Shaping a minibinder against an Activator of Hsp90 ATPase homologue domain

The surface we are covering is a stretch of helix and the strands and loops beside it, with aromatic and aliphatic side chains at its centre and charged ones around the rim. It belongs to an Activator of Hsp90 ATPase homologue 1/2-like C-terminal domain-containing protein from Actinomycetes. Every structure and every effect on binding here comes from computation, and none from measurement.

Here is the target: MHVSAETVVPAPPGRVWELVTTPEGFARWYAFGGATIDLRPGGTMALRWDEHGVSAARVVDVQEGRLWSFRWEPGPGALVEISLLPAADGTDVRIVESGDLEDPGLSEMAWQSALGLLRDLALRED

And here is the starting binder, 65 residues long: SNAAQLFRVLSSLSALFERYKDDFPEFYEKFLEIKDDESLSDSEKVKKFKKLFKEFMEAIEEAEQ

Computed backbone of the complex, before any changes:
């Protein structure tokens, strides 16, 4: 079972990659309470949701500049894949969350909201 | 878990609705009412957040025409 969200972010692929792979980037569109990300297979992650809580995850795959993935913890957790493709007016960002999803619609809404914020962030930096 | 998913949604929706509150203040106001309503279970809040988000997306699409 899976959900996906996709948007075109008006920034070059290198800039978008930085935004979706670094703690500093994640804190601006998704993990507003801050993040730690050890970006390598098996690396640990912590994502802080403002005043609400913290989620742990672990990096699965990293294809520099194109795709990376992580799995929520504790296991078994859903897999999240974030992939980039060049587009005419920026970078196409696609996020797929797959696995045993308790509420797929909630996951989809959260990713759609986050991608909207990512797109808005890039527009404001222009 | 459901609690972890709810944390992600609350963070993302709060940021989204607050970002657009100058254009569409009613969505942020309704979001806070749902979030702070102690009479609602988490499941009831999620159902209301899904409905509110759908309405927000429709409003954004109409404004962009």
């Amino acid at each position: 079972m899976h959900v996906s969200a996709e948007t075109v972010v008006p920034a070059p692929p290198g800039r978008v990659w930085e935004l979706v792979t670094t703690p500093e980037g994640f804190a601006r569109w998704y993990a507003f309470g801050g993040a730690t990300i050890d970006l390598r297979p098996g690396g640990t992650m912590a994502l802080r949701w403002d005043e609400h809580g913290v989620s742990a995850a672990r990096v699965v795959d990293v294809q520099e500049g194109r795709l990376w993935s992580f799995r929520w913890e504790p296991g078994p957790g859903a897999l999240v894949e974030i992939s980039l493709l060049p587009a005419a007016d920026g970078t196409d960002v696609r996020i797929v969350e797959s696995g045993d999803l308790e509420d797929p619609g909630l996951s989809e809404m959260a990713w759609q909201s986050a991608l909207g914020l990512l797109r808005d962030l890039a527009l404001r930096e222009d | 878990s459901n609690a972890a998913q709810l944390f992600r949604v609350l963070s993302s929706l709060s940021a989204l609705f607050e970002r657009y509150k100058d254009d569409f203040p009613e969505f942020y106001e309704k979001f806070l009412e749902i979030k702070d309503d102690e009479s609602l279970s988490d499941s009831e809040k999620v159902k209301k957040f899904k409905k509110l988000f759908k309405e927000f997306m429709e409003a954004i699409e109409e404004a962009e025409q």

The binder's first helix lies across the target's Trp49, His52 and Phe32, and along the helical face that carries Leu106, Met109, Ser113 and Leu117. Its third helix meets that face around Met109. Each candidate makes one mutation in the binder and is compared with the current lead, the best design so far, which at the outset is the starting sequence.

1. We begin with Ser12Asp, in the first helix, where the serine only brushes the target's Tyr30, Ala110, Ser113, Ala114 and Leu117. This candidate ranks far worse. Aspartate makes the same light contacts and also grazes Phe32, but finds no charged partner. The likely cost is that of taking a carboxylate out of water and placing it in a largely nonpolar spot.

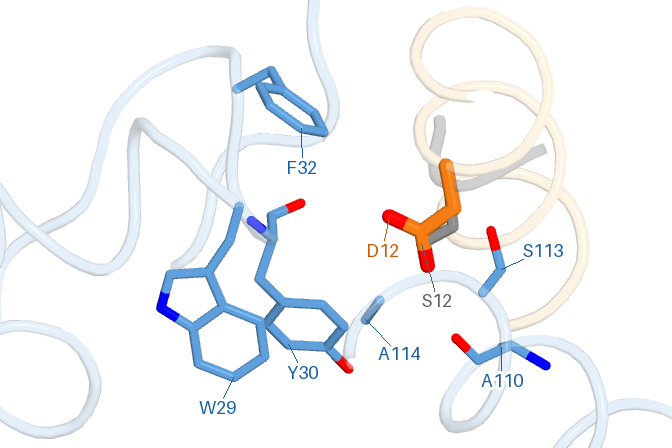
Ser12Asp near the target's Tyr30, Phe32, Ala110, Ser113 and Ala114, with the old side chain in gray, the new one in orange and target residues in blue. Throughout, dashed lines are the polar contacts of just the one model drawn; the discussion ignores those that don't recur across predictions.

2. One residue earlier comes Ser11Tyr. The serine rests against the target's Trp49 and hydrogen-bonds to Asp50. With tyrosine, predicted binding is much weaker. The ring reaches Trp49 and Gly53, but the bond to Asp50 goes and the whole binder shifts, rearranging the contacts near its N terminus. That movement suggests the ring does not fit the original pose.

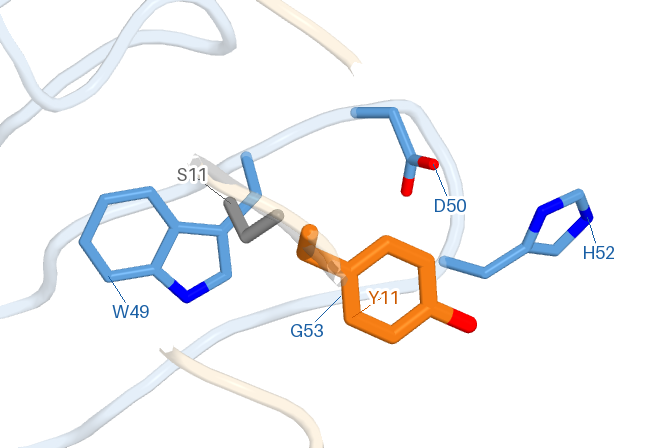
Ser11Tyr by the target's Trp49, Asp50, His52 and Gly53, with the old binder laid onto the new pose.

3. Arg8Tyr replaces an arginine that lies against the target's Trp49 and Trp72 and forms a salt bridge with Glu97. The mutation is predicted to be very damaging. Tyrosine keeps Trp49 and picks up Tyr30 and Ala110, while giving up Trp72 and the salt bridge. A long, flexible cation pairs well with tryptophan rings, and a rigid neutral side chain probably cannot take its place.

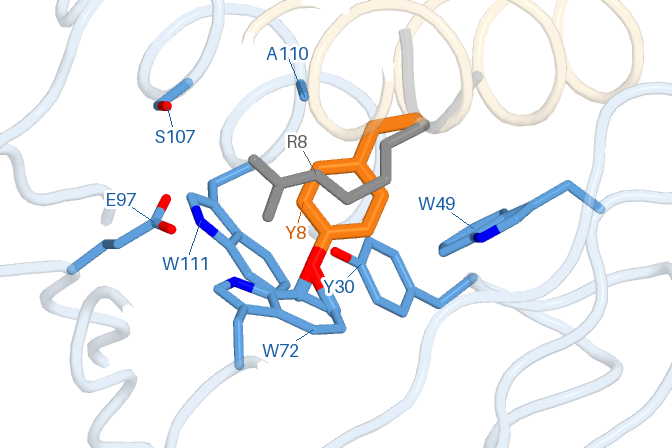
Arg8Tyr among the target's Tyr30, Trp49, Trp72, Glu97 and Ala110.

4. With Ser11Ile we return to the serine beside the target's Trp49 and Asp50. The candidate ranks worse than the current lead. Isoleucine contacts Phe32 and Trp49 but cannot hydrogen-bond to Asp50, and the binder's Leu10 comes away from His52. A new salt bridge, from the binder's Glu64 to the target's Arg119, does not make up the difference. Added bulk again seems to disturb how the helix sits.

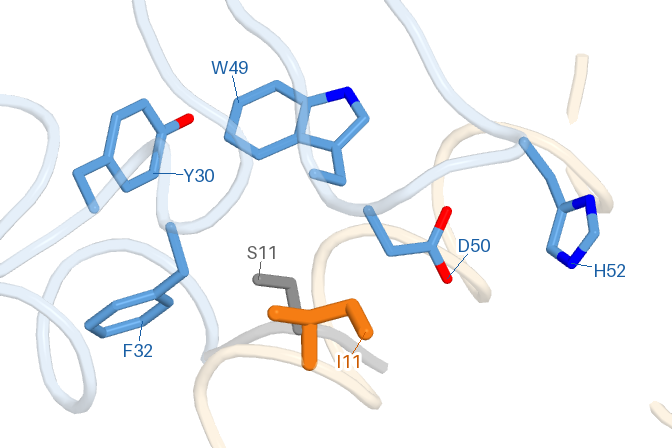
Ser11Ile beside the target's Phe32, Trp49, Asp50 and His52.

5. Over in the third helix, Phe53Leu changes a ring that leans on the target's Met109 and Gln112. Predicted binding comes out far weaker. Leucine holds on to Met109 alone, and the binder's Lys50 loses contact with Leu106. Being hydrophobic is apparently not enough here, and the reach and flat face of the ring may be what seats this helix.

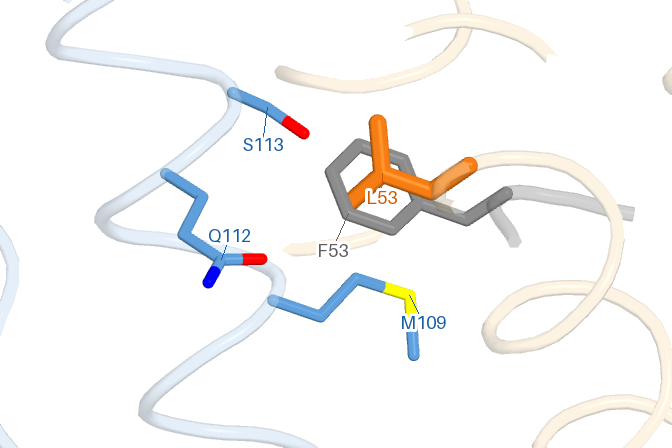
Phe53Leu opposite the target's Met109, Gln112 and Ser113.

6. Ser11Phe puts another side chain where the serine meets the target's Trp49 and Asp50. It ranks much worse. Phenylalanine touches both residues without the hydrogen bond, and the binder's Phe7 and Leu10 both leave His52. Tyrosine, isoleucine and phenylalanine all fall short, the rings most severely, so limited room is the simplest reading, perhaps compounded by the missing serine hydroxyl.

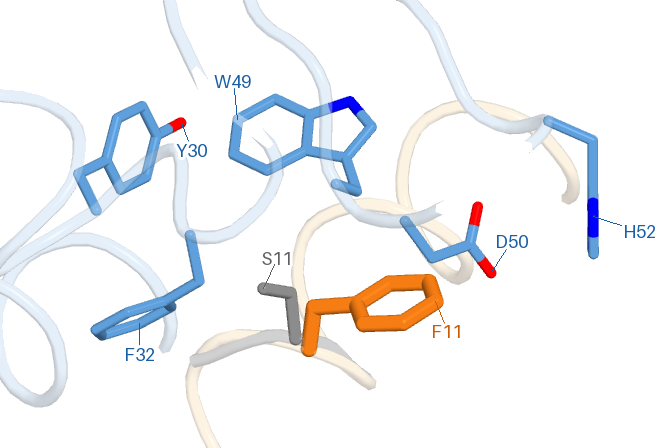
Ser11Phe with the target's Phe32, Trp49, Asp50 and His52.

7. Further along the first helix, Leu16Ala trims a side chain that covers the target's Ser113 and Leu117. The mutation is predicted to be tolerated, with no real gain, so the current lead stays. Alanine still touches Leu117, and the binder's Ser12 now hydrogen-bonds to Ser113 and the backbone of Ala114. Those bonds may offset the lost packing.

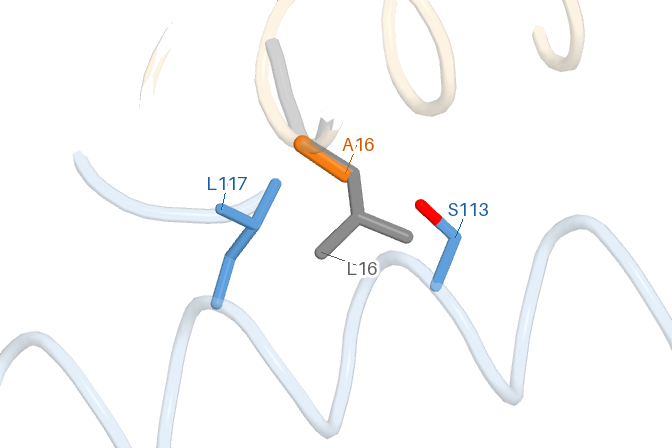
Leu16Ala facing the target's Ser113 and Leu117.

8. Next is Phe7Glu, at a ring that lies over the target's Trp49, His52 and Gly53. The ranking is about the same. Glutamate keeps only Trp49, the binder's Leu10 loses His52, and its Arg8 loses the salt bridge to Glu97. Since all this costs so little, the ring's contacts may be worth less than they appear.

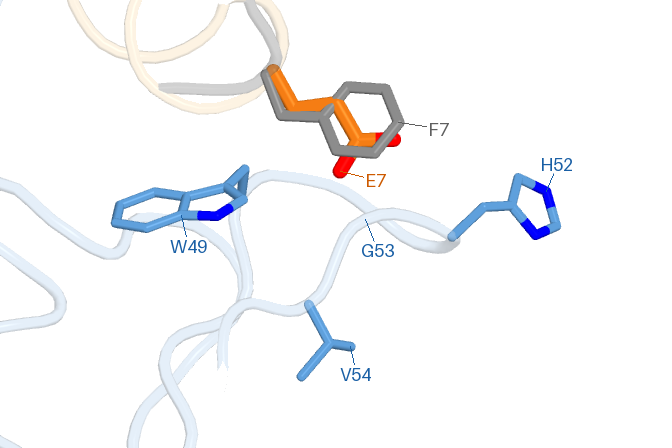
Phe7Glu next to the target's Trp49, His52 and Gly53.

9. Leu16Lys revisits the leucine on the target's Ser113 and Leu117. Here predicted binding is weaker. Lysine stays on Leu117 and forms a salt bridge with Asp120, while the binder's Arg19 stops packing against that aspartate. Ser12 gains the same hydrogen bonds as in the alanine candidate, which points to the lysine itself. Its charge may sit poorly beside Leu117, or compete with Arg19.

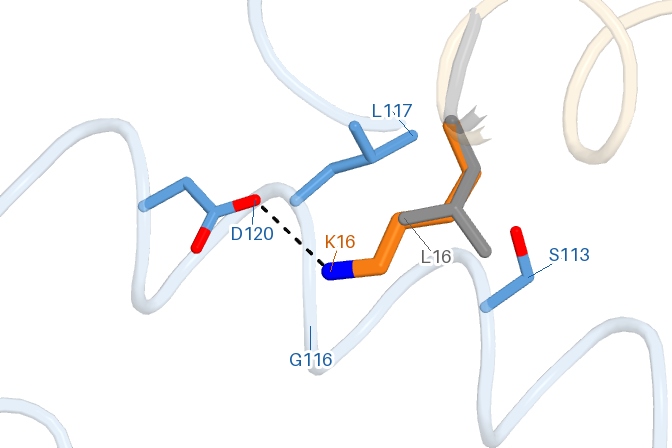
Leu16Lys near the target's Ser113, Leu117 and Asp120.

10. At the N-terminal tip, Asn2His alters a residue that rests on the target's Glu102 and makes a backbone hydrogen bond with it. Predicted binding is essentially unchanged. Histidine loses the packing but keeps the bond, which plausibly depends little on the side chain.

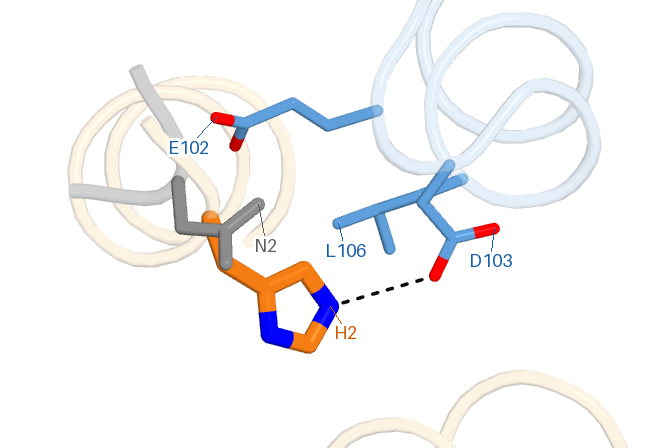
Asn2His by the target's Glu102, Asp103 and Leu106.

11. Leu13Lys takes us to the middle of the first helix, where leucine sits against the target's Met109. The candidate ranks far worse. It yields no reliable bound arrangement, so we have no new contacts to inspect. Presumably a charge is hard to accommodate at the methionine that both binder helices cover.

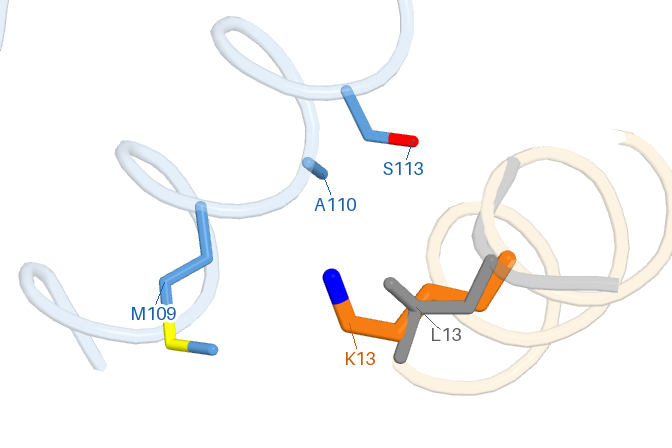
Leu13Lys with the target's Met109, Ala110 and Ser113.

12. Phe7Gly removes the side chain that lies over the target's Trp49, His52 and Gly53. Predicted binding is much stronger, and this becomes the current lead. Glycine only skims Trp49 and His52. The binder's Ser12 gains hydrogen bonds to Ser113, while Arg8 loses Glu97 and Gln5 loses the backbone of Asp103. These contacts do not explain so large a gain. Perhaps the helix settles better with nothing in the way, a relief that the sizeable glutamate would not offer.

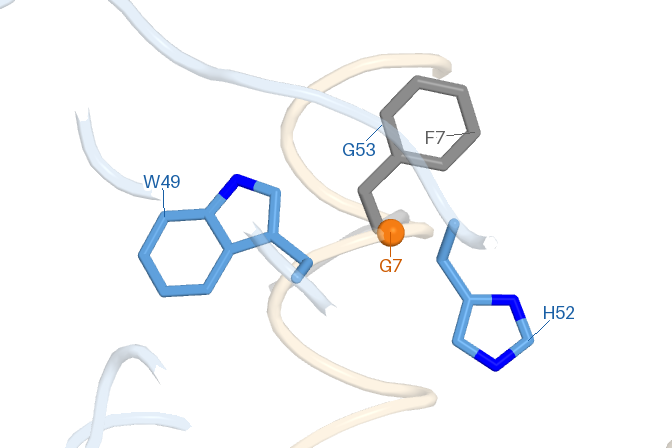
Phe7Gly opposite the target's Trp49, His52 and Gly53.

13. On that glycine background, Val9Ala shortens a residue touching the target's Leu106. The mutation is predicted to be advantageous, and the current lead now carries both Gly7 and Ala9. Alanine still reaches Leu106. The binder's Gln5 regains its bond to the Asp103 backbone, Arg8 bonds to Ser55 and Ser11 meets His52, although Ser12 gives up its bonds to Ser113. A smaller residue may allow a closer fit, and alanine also suits a helix better than valine does.

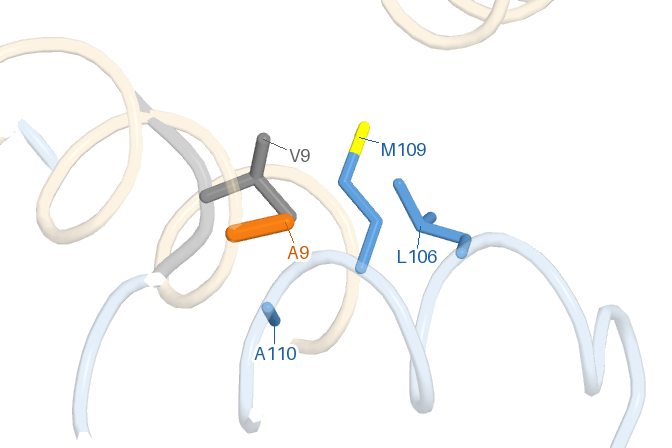
Val9Ala beside the target's Leu106, Met109 and Ala110.

14. At the rim, Arg19Ser replaces an arginine that packs and forms a salt bridge with the target's Asp120, but also sits near the like charge of Arg124. This ranks level with the current lead and is not kept. Serine just grazes Leu117, and the binder's Tyr20 takes up a hydrogen bond to Asp120. Losing an attraction and a repulsion together may roughly cancel.

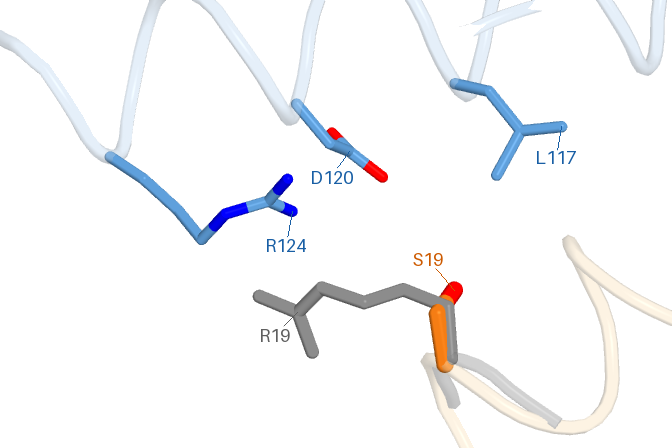
Arg19Ser near the target's Leu117, Asp120 and Arg124.

15. Ala4Met lengthens a residue with no steady contact on the target. Predicted binding hardly moves, and the alanine stays. Methionine reaches the target's Ser55, but the binder's Arg8 loses its hydrogen bond to that same serine. It looks like an even trade.

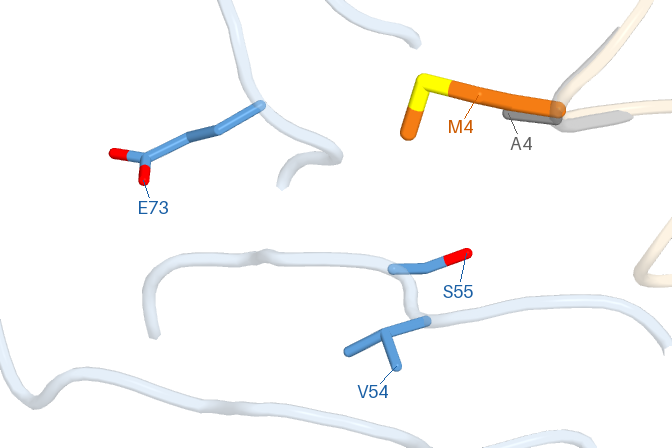
Ala4Met by the target's Val54, Ser55 and Glu73.

16. Arg19Asn takes another look at the arginine between the target's Asp120 and Arg124. The change is predicted to be tolerated, without displacing the current lead. Asparagine lightly touches both of them and Leu117, while the binder's Tyr20 packs on Asp120 and hydrogen-bonds to it. As with serine, the neighbouring tyrosine seems able to stand in for the salt bridge.

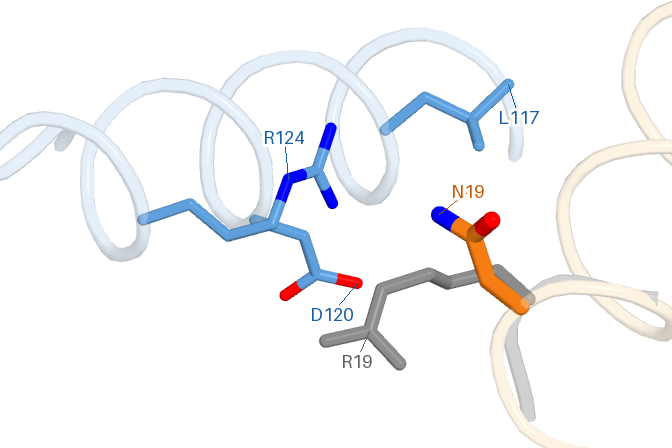
Arg19Asn among the target's Leu117, Asp120 and Arg124.

17. Gln5Met changes a glutamine that rests on the target's Leu106 and hydrogen-bonds to Ser107 and the backbone of Asp103. The candidate ranks about the same, and we keep the glutamine. Methionine drops the hydrogen bonds and packs against Asp103 and Leu106, so nonpolar contact can apparently substitute for polar contact here.

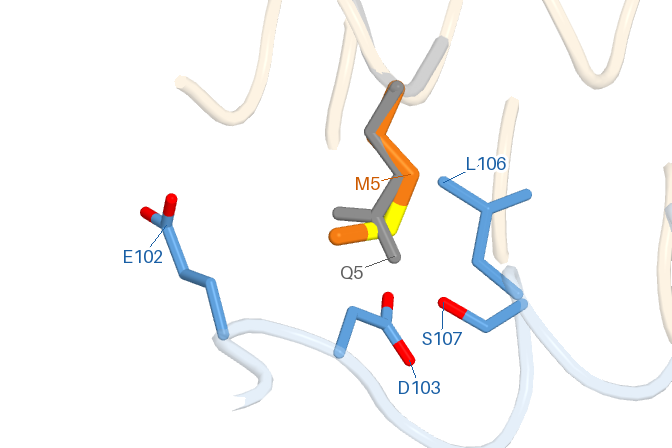
Gln5Met with the target's Asp103, Leu106 and Ser107.

The best design overall is candidate 13, carrying Phe7Gly and Val9Ala. It ranks far better than the start, and its interface is predicted with confidence.

Here is its sequence: SNAAQLGRALSSLSALFERYKDDFPEFYEKFLEIKDDESLSDSEKVKKFKKLFKEFMEAIEEAEQ

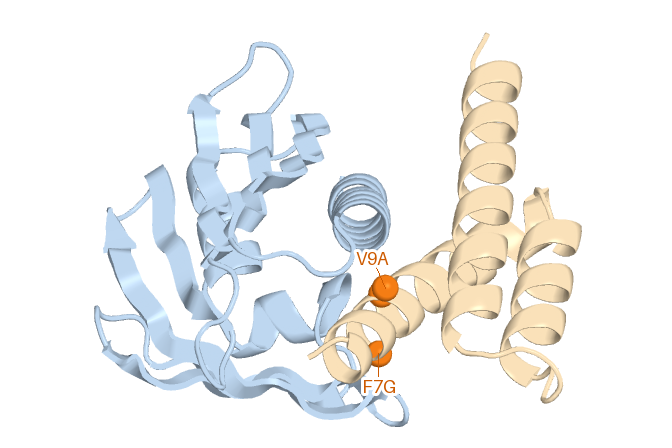
The final complex, with the target in pale blue, the binder in pale orange and the positions that differ from the start as orange spheres.

So what does this target want from a binder? The predictions favor a first helix with small residues at close quarters: glycine at position 7 by the target's Trp49 and His52, alanine at 9 against Leu106, and serine at 11 and 12. Alongside them, three larger side chains appear to carry the interface, although each is tested against only one alternative. Arg8 lies on the target's Trp49 and Trp72, Leu13 meets Met109, and the ring of Phe53 covers Met109, Gln112 and Ser113. The binder's Leu10, Ala15 and Lys50 also make contact, but their importance is untested.

The predictions argue against bulk at position 11, an acid at 12, lysine at 13 or 16, tyrosine at 8 and leucine at 53. They leave latitude at positions 2, 4, 5 and 19, and accept alanine at 16. On this surface they favor keeping the anchors, keeping new charges away from the nonpolar centre, and trying a smaller side chain even where a larger one seems to be making good contacts.